# Mutating an antibody against a Pseudomonas DUF4440 protein

Helices, strands and their connecting loops form the surface that this antibody Fv covers on its target, a DUF4440 domain-containing protein from Pseudomonas. Nothing here is measured in a lab: structures and outcomes alike are computed.

Target: MKISKACLEPVIHALEASLLERKTRLDRDMLTRLLAQDFVEFGAEGIAWNRSQTIDALLVQDFVQRQITDFQIRILSEKVVLATYRCTVDSPSGTRDSLRSSIWRRLGVDWQMAFHQGTTRAAEI

Starting antibody: VH: QVQLVQSGAEVKKPGSSVKVSCKASGGTFRGSSIHWVRQAPGQGLEWIGRIIIYNDYTNYNQKFKGRATITADKSTSTAYMELSSLRSEDTAVYYCARDYVDWSTDGGYWGQGTLVTVSS VL: QIQLTQSPSSLSASVGDRVTITCSASSSIDLDYWYQQKPGKAPKAWIYYTDNLESGVPSRFSGSGSGTDYTLTISSLQPEDFATYYCQQDYSSPLTFGGGTKVEIK

Co-folded model of the target and the binder:
Amino acid sequence: MKISKACLEPVIHALEASLLERKTRLDRDMLTRLLAQDFVEFGAEGIAWNRSQTIDALLVQDFVQRQITDFQIRILSEKVVLATYRCTVDSPSGTRDSLRSSIWRRLGVDWQMAFHQGTTRAAEI
Amino acid sequence: QVQLVQSGAEVKKPGSSVKVSCKASGGTFRGSSIHWVRQAPGQGLEWIGRIIIYNDYTNYNQKFKGRATITADKSTSTAYMELSSLRSEDTAVYYCARDYVDWSTDGGYWGQGTLVTVSS
Amino acid sequence: QIQLTQSPSSLSASVGDRVTITCSASSSIDLDYWYQQKPGKAPKAWIYYTDNLESGVPSRFSGSGSGTDYTLTISSLQPEDFATYYCQQDYSSPLTFGGGTKVEIK
């Protein structure tokens, strides 16, 4: 079954944005439904995190509002989507940004994030 | 090769404390979570809590909150579990276990167990 | 807290029998592990993420299920399969185990 990029992109974009919302990042049950059981994140210092580790870390982090720009998807297969975007954080010390990628996998009528990795820009030069 | 080696058996009196160690070798210690699980004689498995080594975040089974303290020493690749105010029903084998990470196949790796006997 | 109810609590079967162990959750979950434990030994991870066999696990073992109902199946029981099997979830805190199913060979 063909799924058009134009139809699916807003859906995946909304799911990515929901993971940045304060209410979602404080809600273990919502995070658990949005992340695949086999979820992996490549984090700082090359450390890989599974779903439960990632959720535990998110629940204790101070909330910081992030913005998504340049959001694009690539449909890799009927059930697999690559999302790429820029994520920015404004703080008193300046704007920090990163390039992000996520793999979303379809499960029935729902989508779950199966993989996430961010690449932070080099420190302020 | 991931290995978890635990400290030896202990005999304790009611009201005292015990601290069990779990030394990890192989794999990346900083990138792991260490769980503590106990098994009373002839009984099933009971989760005590976990520690995420990278940031020392701990999560406890509410049953043990206030009595159990889980810590880690990154310099020696060793996790610890301390249980205070011991009672006879705390007699069990205490295990440490490493969490699963898909690409490493290191999940489900358990220490050999530490028997803690609490008797008056 | 998620309760995992394993059934049966124990069973006896003959070599070659098909054995099915069930794990029922009190609410919808993802089942993280099945463990095998032999007497006097630590548990060993056996099946992860519902249906993935750990390295070295014989292909006569399989896992299946979703939502609240999960199974471990041994297609042709062997003498070395004598053990207690536990299911485990980490979908909802606290992490919980099933009560175990002891498998005995006649």
């Amino acid at each position: 079954m063909k799924i058009s990029k134009a139809c699916l992109e807003p859906v995946i974009h909304a799911l990515e944005a929901s993971l940045l919302e304060r209410k979602t990042r404080l809600d273990r049950d919502m995070l658990t439904r949005l992340l695949a059981q086999d979820f992996v994140e490549f984090g700082a210092e090359g450390i890989a995190w599974n779903r439960s580790q990632t959720i535990d870390a998110l629940l204790v982090q101070d909330f910081v509002q992030r913005q998504i720009t340049d959001f694009q998807i690539r449909i890799l297969s009927e059930k697999v989507v690559l999302a790429t975007y820029r994520c920015t954080v404004d703080s008193p010390s300046g704007t920090r940004d990163s390039l992000r990628s996520s793999i979303w996998r379809r499960l029935g009528v729902d989508w779950q994030m199966a993989f996430h990795q961010g690449t932070t820009r080099a420190a302020e030069i | 090769q991931v290995q978890l080696v635990q400290s030896g058996a202990e005999v304790k009196k009611p009201g005292s404390s015990v601290k069990v160690s779990c030394k990890a070798s192989g794999g990346t210690f900083r990138g792991s979570s260490i769980h503590w699980v106990r098994q009373a004689p002839g009984q099933g498995l009971e989760w005590i809590g976990r520690i995420i080594i990278y940031n020392d975040y701990t999560n406890y089974n509410q049953k043990f909150k206030g009595r159990a303290t889980i810590t880690a020493d990154k310099s020696t690749s060793t996790a610890y579990m301390e249980l205070s105010s011991l009672r006879s029903e705390d007699t069990a084998v205490y295990y440490c276990a490493r969490d699963y990470v898909d690409w490493s196949t290191d999940g489900g790796y358990w220490g050999q167990g530490t028997l803690v006997t609490v008797s008056s | 807290q998620i309760q995992l109810t394993q059934s049966p609590s124990s069973l006896s079967a003959s070599v070659g029998d098909r054995v099915t162990i069930t794990c029922s959750a009190s609410s919808s979950i993802d089942l993280d592990y099945w463990y095998q434990q032999k007497p006097g030994k630590a548990p060993k991870a056996w099946i992860y993420y519902t249906d993935n066999l750990e390295s070295g696990v014989p292909s006569r073992f399989s896992g299946s299920g979703s939502g609240t109902d999960y199974t471990l199946t041994i297609s042709s029981l062997q003498p070395e399969d004598f053990a207690t099997y536990y299911c485990q979830q980490d979908y909802s805190s606290p992490l919980t185990f099933g009560g175990g199913t002891k498998v005995e060979i006649k």

Numbering runs sequentially along each chain. Each round mutates the reference, the best design so far.

## Round 1: light-chain D30W

Would you expect D30W to loosen the antibody's hold?

Prediction: Yes, it loosens.

A bulky aromatic replaces a small acid in CDR-L1. Neither version is placed reliably on the target, so contacts cannot explain the difference. The start remains the reference.

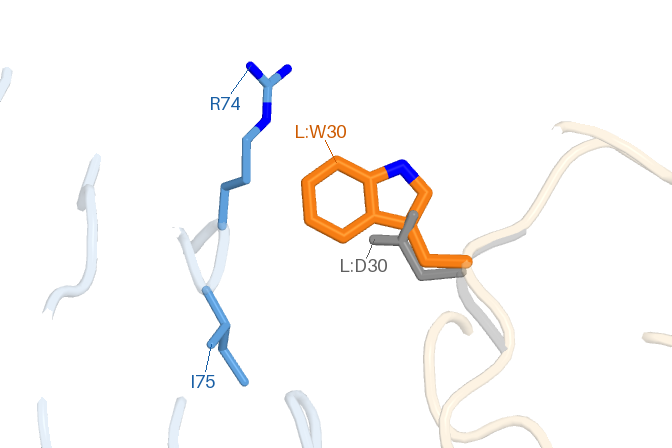
Light-chain D30W (old side chain gray, new orange) with target R74 and I75 (blue), the old antibody overlaid on the new pose. The close-ups each come from a single predicted structure, whose polar contacts are dashed; only those that persist from model to model count as bonds in the text.

## Round 2: heavy-chain Y57I

Which binds more tightly, the Y57I variant or the reference?

Prediction: The variant, which becomes the reference.

The antibody now has a well-defined placement, with this CDR-H2 isoleucine against target D56, A57 and V60. A compact hydrophobic side chain probably fits that helix better than tyrosine.

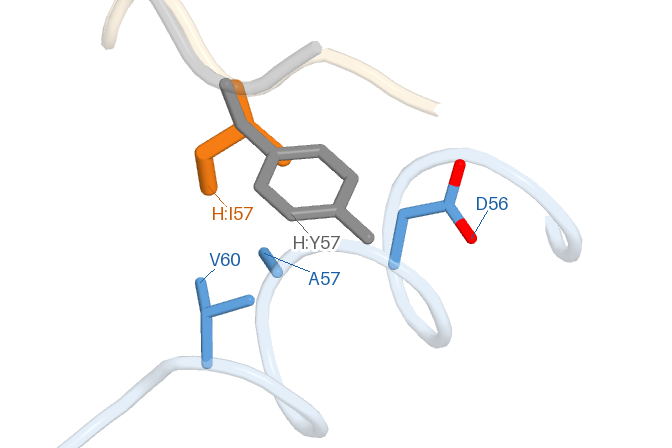
Heavy-chain Y57I with target D56, A57 and V60.

## Round 3: light-chain L31M

Does L31M give better affinity than the reference?

Prediction: No, far poorer affinity.

The CDR-L1 leucine hydrogen-bonds through its backbone to target Q37; with methionine, the antibody's placement is uncertain. Both offer the same backbone, so leucine's side chain may help shape the loop. Leucine stays.

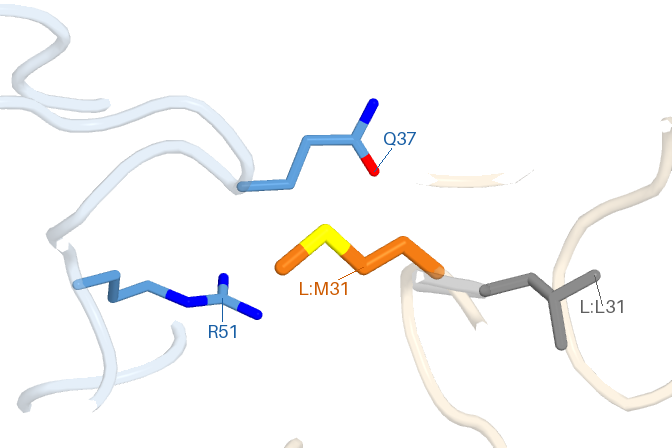
Light-chain L31M with target Q37 and R51.

## Round 4: heavy-chain D99G

Is D99G an improvement for binding?

Prediction: No, it's a large step backward.

The aspartate only grazes target N50, S52 and Q53, yet the glycine variant has no dependable binding mode. Aspartate may help organize CDR-H3, and it is kept.

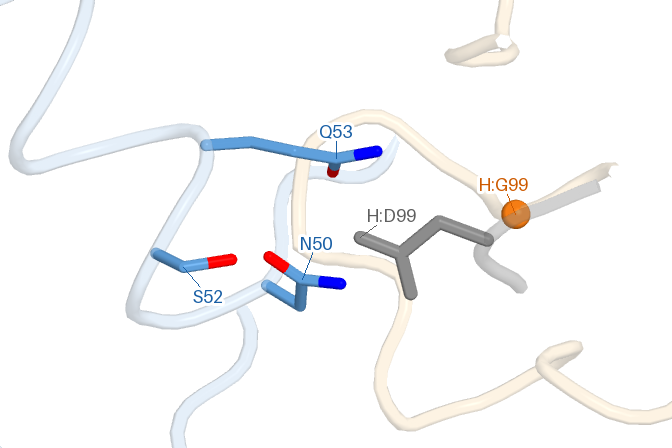
Heavy-chain D99G, overlaid on the earlier pose, with target N50, S52 and Q53.

## Round 5: heavy-chain I57E

Does the I57E variant lose or gain affinity?

Prediction: It loses a great deal.

Isoleucine's fit against target D56, A57 and V60 gives way to an uncertain placement. Glutamate would bring negative charge beside an acid and hydrophobic residues, a likely mismatch. The reference stands.

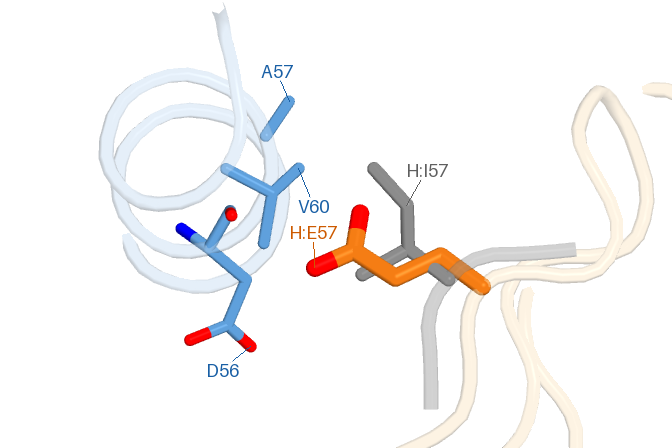
Heavy-chain I57E with target D56, A57 and V60.

## Round 6: heavy-chain S32A and I57L

Would you expect S32A with I57L to loosen the hold?

Prediction: No, the hold is about the same.

In CDR-H1, alanine gives up serine's faint contact with target Q53. Leucine still meets target D56 and V60, though not A57, suggesting that this patch tolerates another aliphatic shape. Neither mutation is kept.

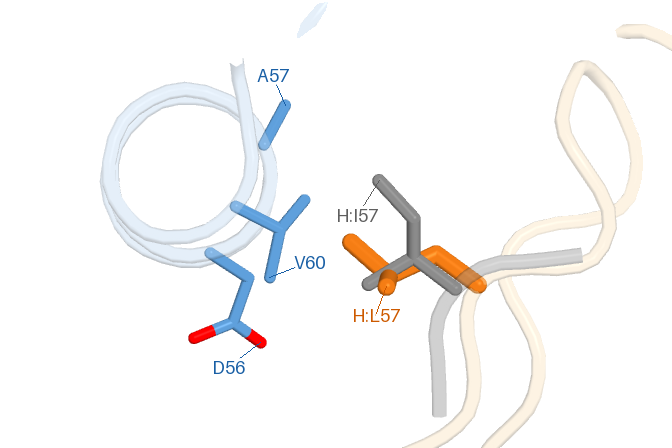
Heavy-chain I57L with target D56, A57 and V60.

## Round 7: heavy-chain I52L

Compare I52L with the reference: which binds more tightly?

Prediction: The I52L variant, which carries forward.

Both CDR-H2 side chains rest against target W49 and Q53, while heavy-chain R50 loses its hydrogen bond to target S52. These contacts do not explain the gain.

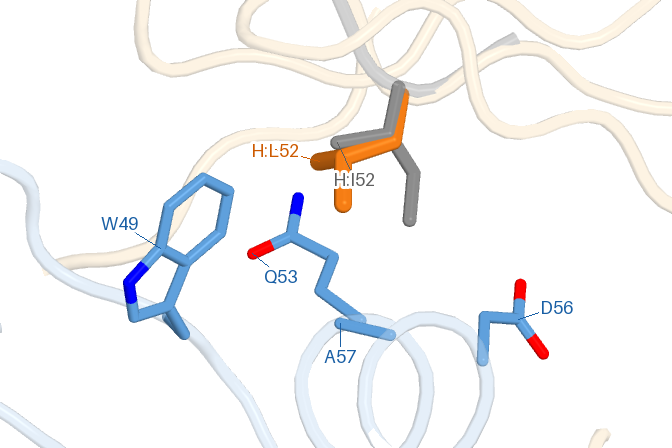
Heavy-chain I52L with target W49, Q53, D56 and A57.

## Round 8: light-chain D30Y

Does D30Y give the antibody better affinity?

Prediction: No, poorer affinity.

Tyrosine preserves the contact with target Q37 and reaches L107, but forfeits aspartate's salt bridge to target R51. The charge pair seems worth more than aromatic bulk, consistent with D30W. Aspartate stays.

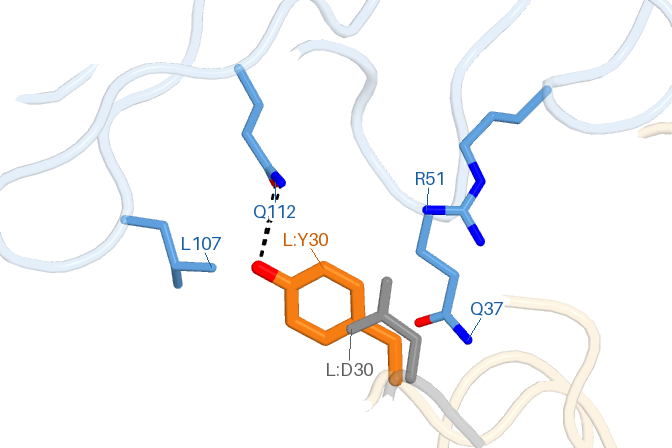
Light-chain D30Y with target Q37, R51, L107 and Q112.

## Round 9: light-chain D32N and Y91E

Is D32N with Y91E an improvement for binding?

Prediction: No, it's a major setback.

In the reference, the aspartate hydrogen-bonds to target Q37 and the CDR-L3 tyrosine leans on target T32. The variant cannot be placed with confidence and is dropped. Both mutations alter charge, and either could be responsible.

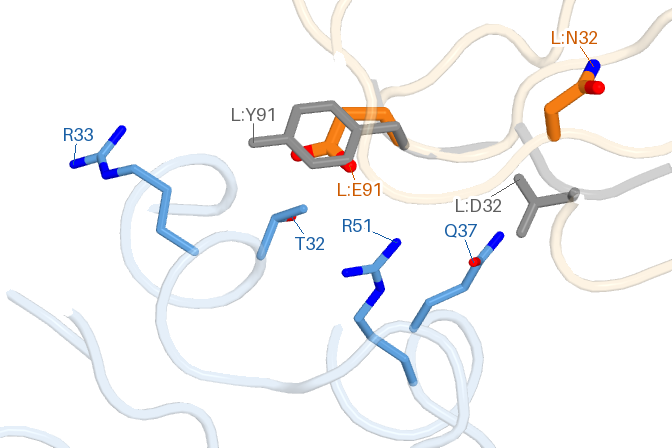
Light-chain D32N and Y91E, overlaid on the earlier pose, with target T32, R33, Q37 and R51.

## Round 10: light-chain Y91Q

Does Y91Q lose or gain affinity relative to the reference?

Prediction: It loses affinity.

Glutamine still contacts target T32, but a flexible amide may cover that helix less well than a broad ring. Tyrosine remains.

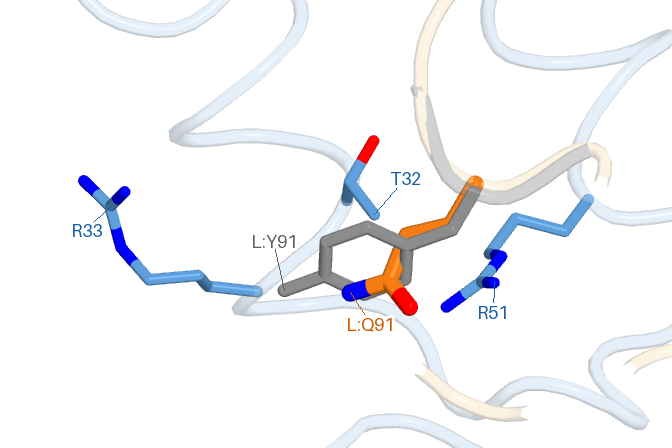
Light-chain Y91Q with target T32, R33 and R51.

## Round 11: heavy-chain D99N and light-chain S93Y

Would you expect D99N with S93Y to loosen the hold?

Prediction: Yes, it loosens sharply.

In the current reference, the aspartate hydrogen-bonds to target N50 and the CDR-L3 serine sits against target R28. The variant's placement is unreliable, perhaps through lost charge, added bulk or both. Neither mutation carries forward.

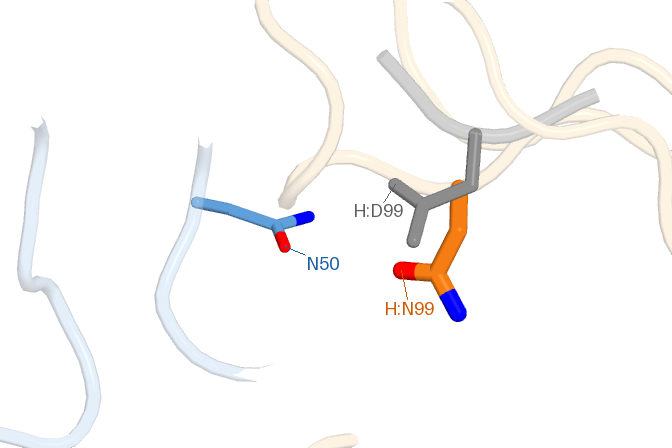
Heavy-chain D99N, overlaid on the earlier pose, with target N50.

## Round 12: heavy-chain Y100F and light-chain S93G

Which binds more tightly, Y100F with S93G or the reference?

Prediction: The reference, by far, so it stays.

The CDR-H3 tyrosine makes no consistent target contact, whereas the serine touches target R28. The variant has no clear binding mode. Losing serine is a plausible cause, but this pair cannot isolate it.

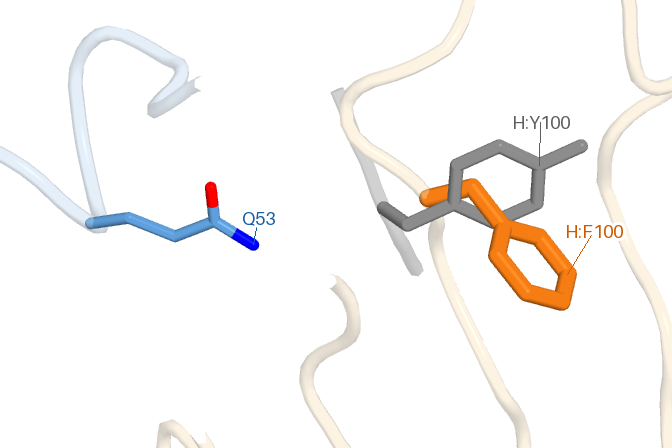
Heavy-chain Y100F, overlaid on the earlier pose, with target Q53.

## Round 13: heavy-chain Y100G and G107S

Does Y100G with G107S give better affinity?

Prediction: Yes, better affinity.

Glycine brushes target N50 and Q53, where tyrosine had no lasting contact; position 107 has none before or after. Heavy-chain G31 gains a backbone hydrogen bond to target Q53. Together, these CDR-H3 mutations may let the loops settle closer. Both are kept.

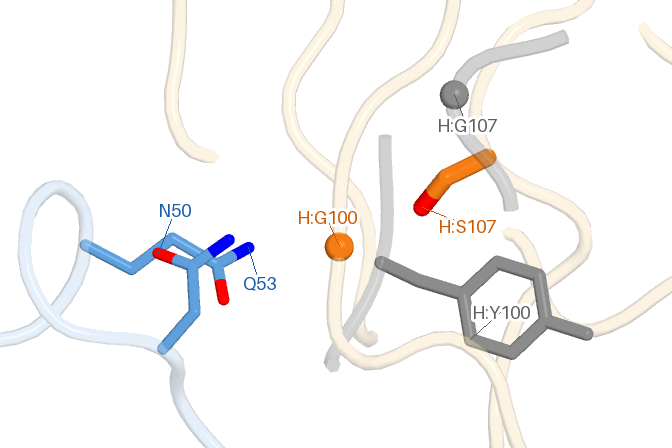
Heavy-chain Y100G and G107S with target N50 and Q53.

## Round 14: heavy-chain L52Q and W103F

Is L52Q with W103F an improvement for binding?

Prediction: Yes, an improvement.

Glutamine loses leucine's contact with target W49 but stays against Q53 and hydrogen-bonds to its backbone. In CDR-H3, phenylalanine covers target F42 and A48, as tryptophan does. Heavy-chain N59 gains packing against target D56. The new hydrogen bond may help, but neither mutation can claim the credit alone. Both enter the reference.

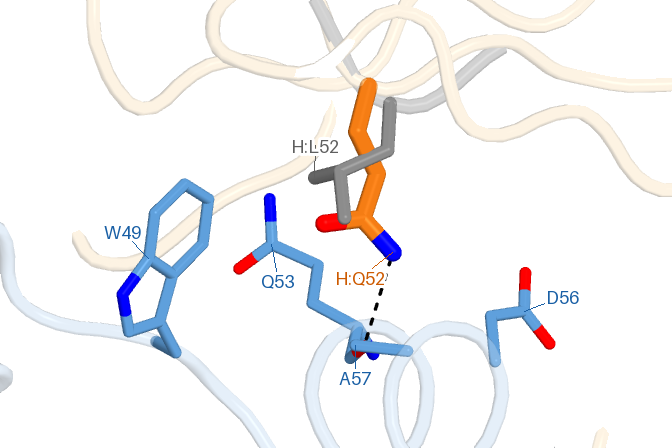
Heavy-chain L52Q with target W49, Q53, D56 and A57.

## Round 15: heavy-chain S32G and light-chain Y49G

Does S32G with Y49G lose or gain affinity?

Prediction: It loses heavily.

Heavy-chain position 32 skims target Q53 either way. The CDR-L2 tyrosine lies against target Q37 and D38, while glycine scarcely reaches Q37. Heavy-chain G31 also loses its bond to target Q53, and heavy-chain V101 and F103 lose target V40 and A48, respectively. Removing the ring may unsettle the interface, though S32G could contribute. Both are discarded.

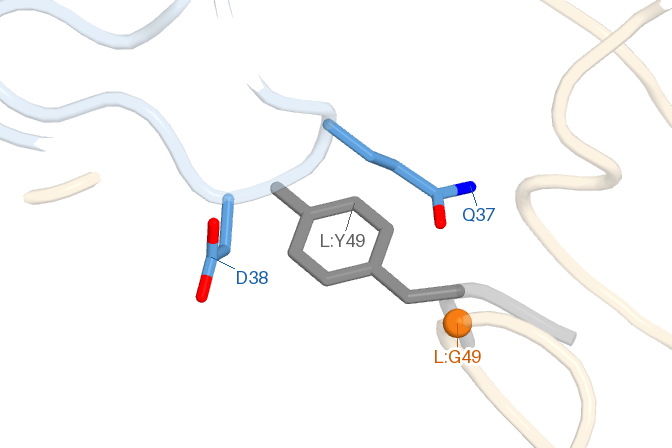
Light-chain Y49G with target Q37 and D38.

## The resulting design

The best design, from round 14, carries heavy-chain I52Q, Y57I, Y100G, W103F and G107S, and is predicted to bind far better than the start.

Final antibody: VH: QVQLVQSGAEVKKPGSSVKVSCKASGGTFRGSSIHWVRQAPGQGLEWIGRIQIYNDITNYNQKFKGRATITADKSTSTAYMELSSLRSEDTAVYYCARDGVDFSTDSGYWGQGTLVTVSS VL: QIQLTQSPSSLSASVGDRVTITCSASSSIDLDYWYQQKPGKAPKAWIYYTDNLESGVPSRFSGSGSGTDYTLTISSLQPEDFATYYCQQDYSSPLTFGGGTKVEIK

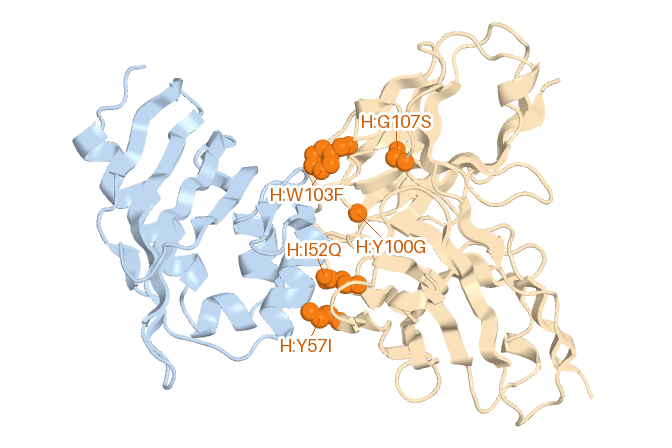
The final complex, target pale blue and antibody pale orange, with side chains that differ from the start as orange spheres.

## What this target wants

On the heavy chain, the predictions favor an aliphatic residue at 57 against target D56 and V60, and hydrogen bonds to target Q53 from G31, S33 and Q52. Heavy-chain R50 pairs with target D56, while heavy-chain Y54, V101 and F103 cover the target's hydrophobic strands. Heavy-chain G100 and S107 are favored as a pair.

On the light chain, they favor an acid at 30 for target R51, hydrogen bonds to target Q37 from the L31 backbone and D32, and tyrosine at 91. Light-chain Y49 and S93 look worth keeping, though only paired mutations test them.

The predictions argue against glutamate or tyrosine at heavy-chain 57, aromatics at light-chain 30, and replacing light-chain L31 or heavy-chain D99, whose modest contacts seem to understate their importance.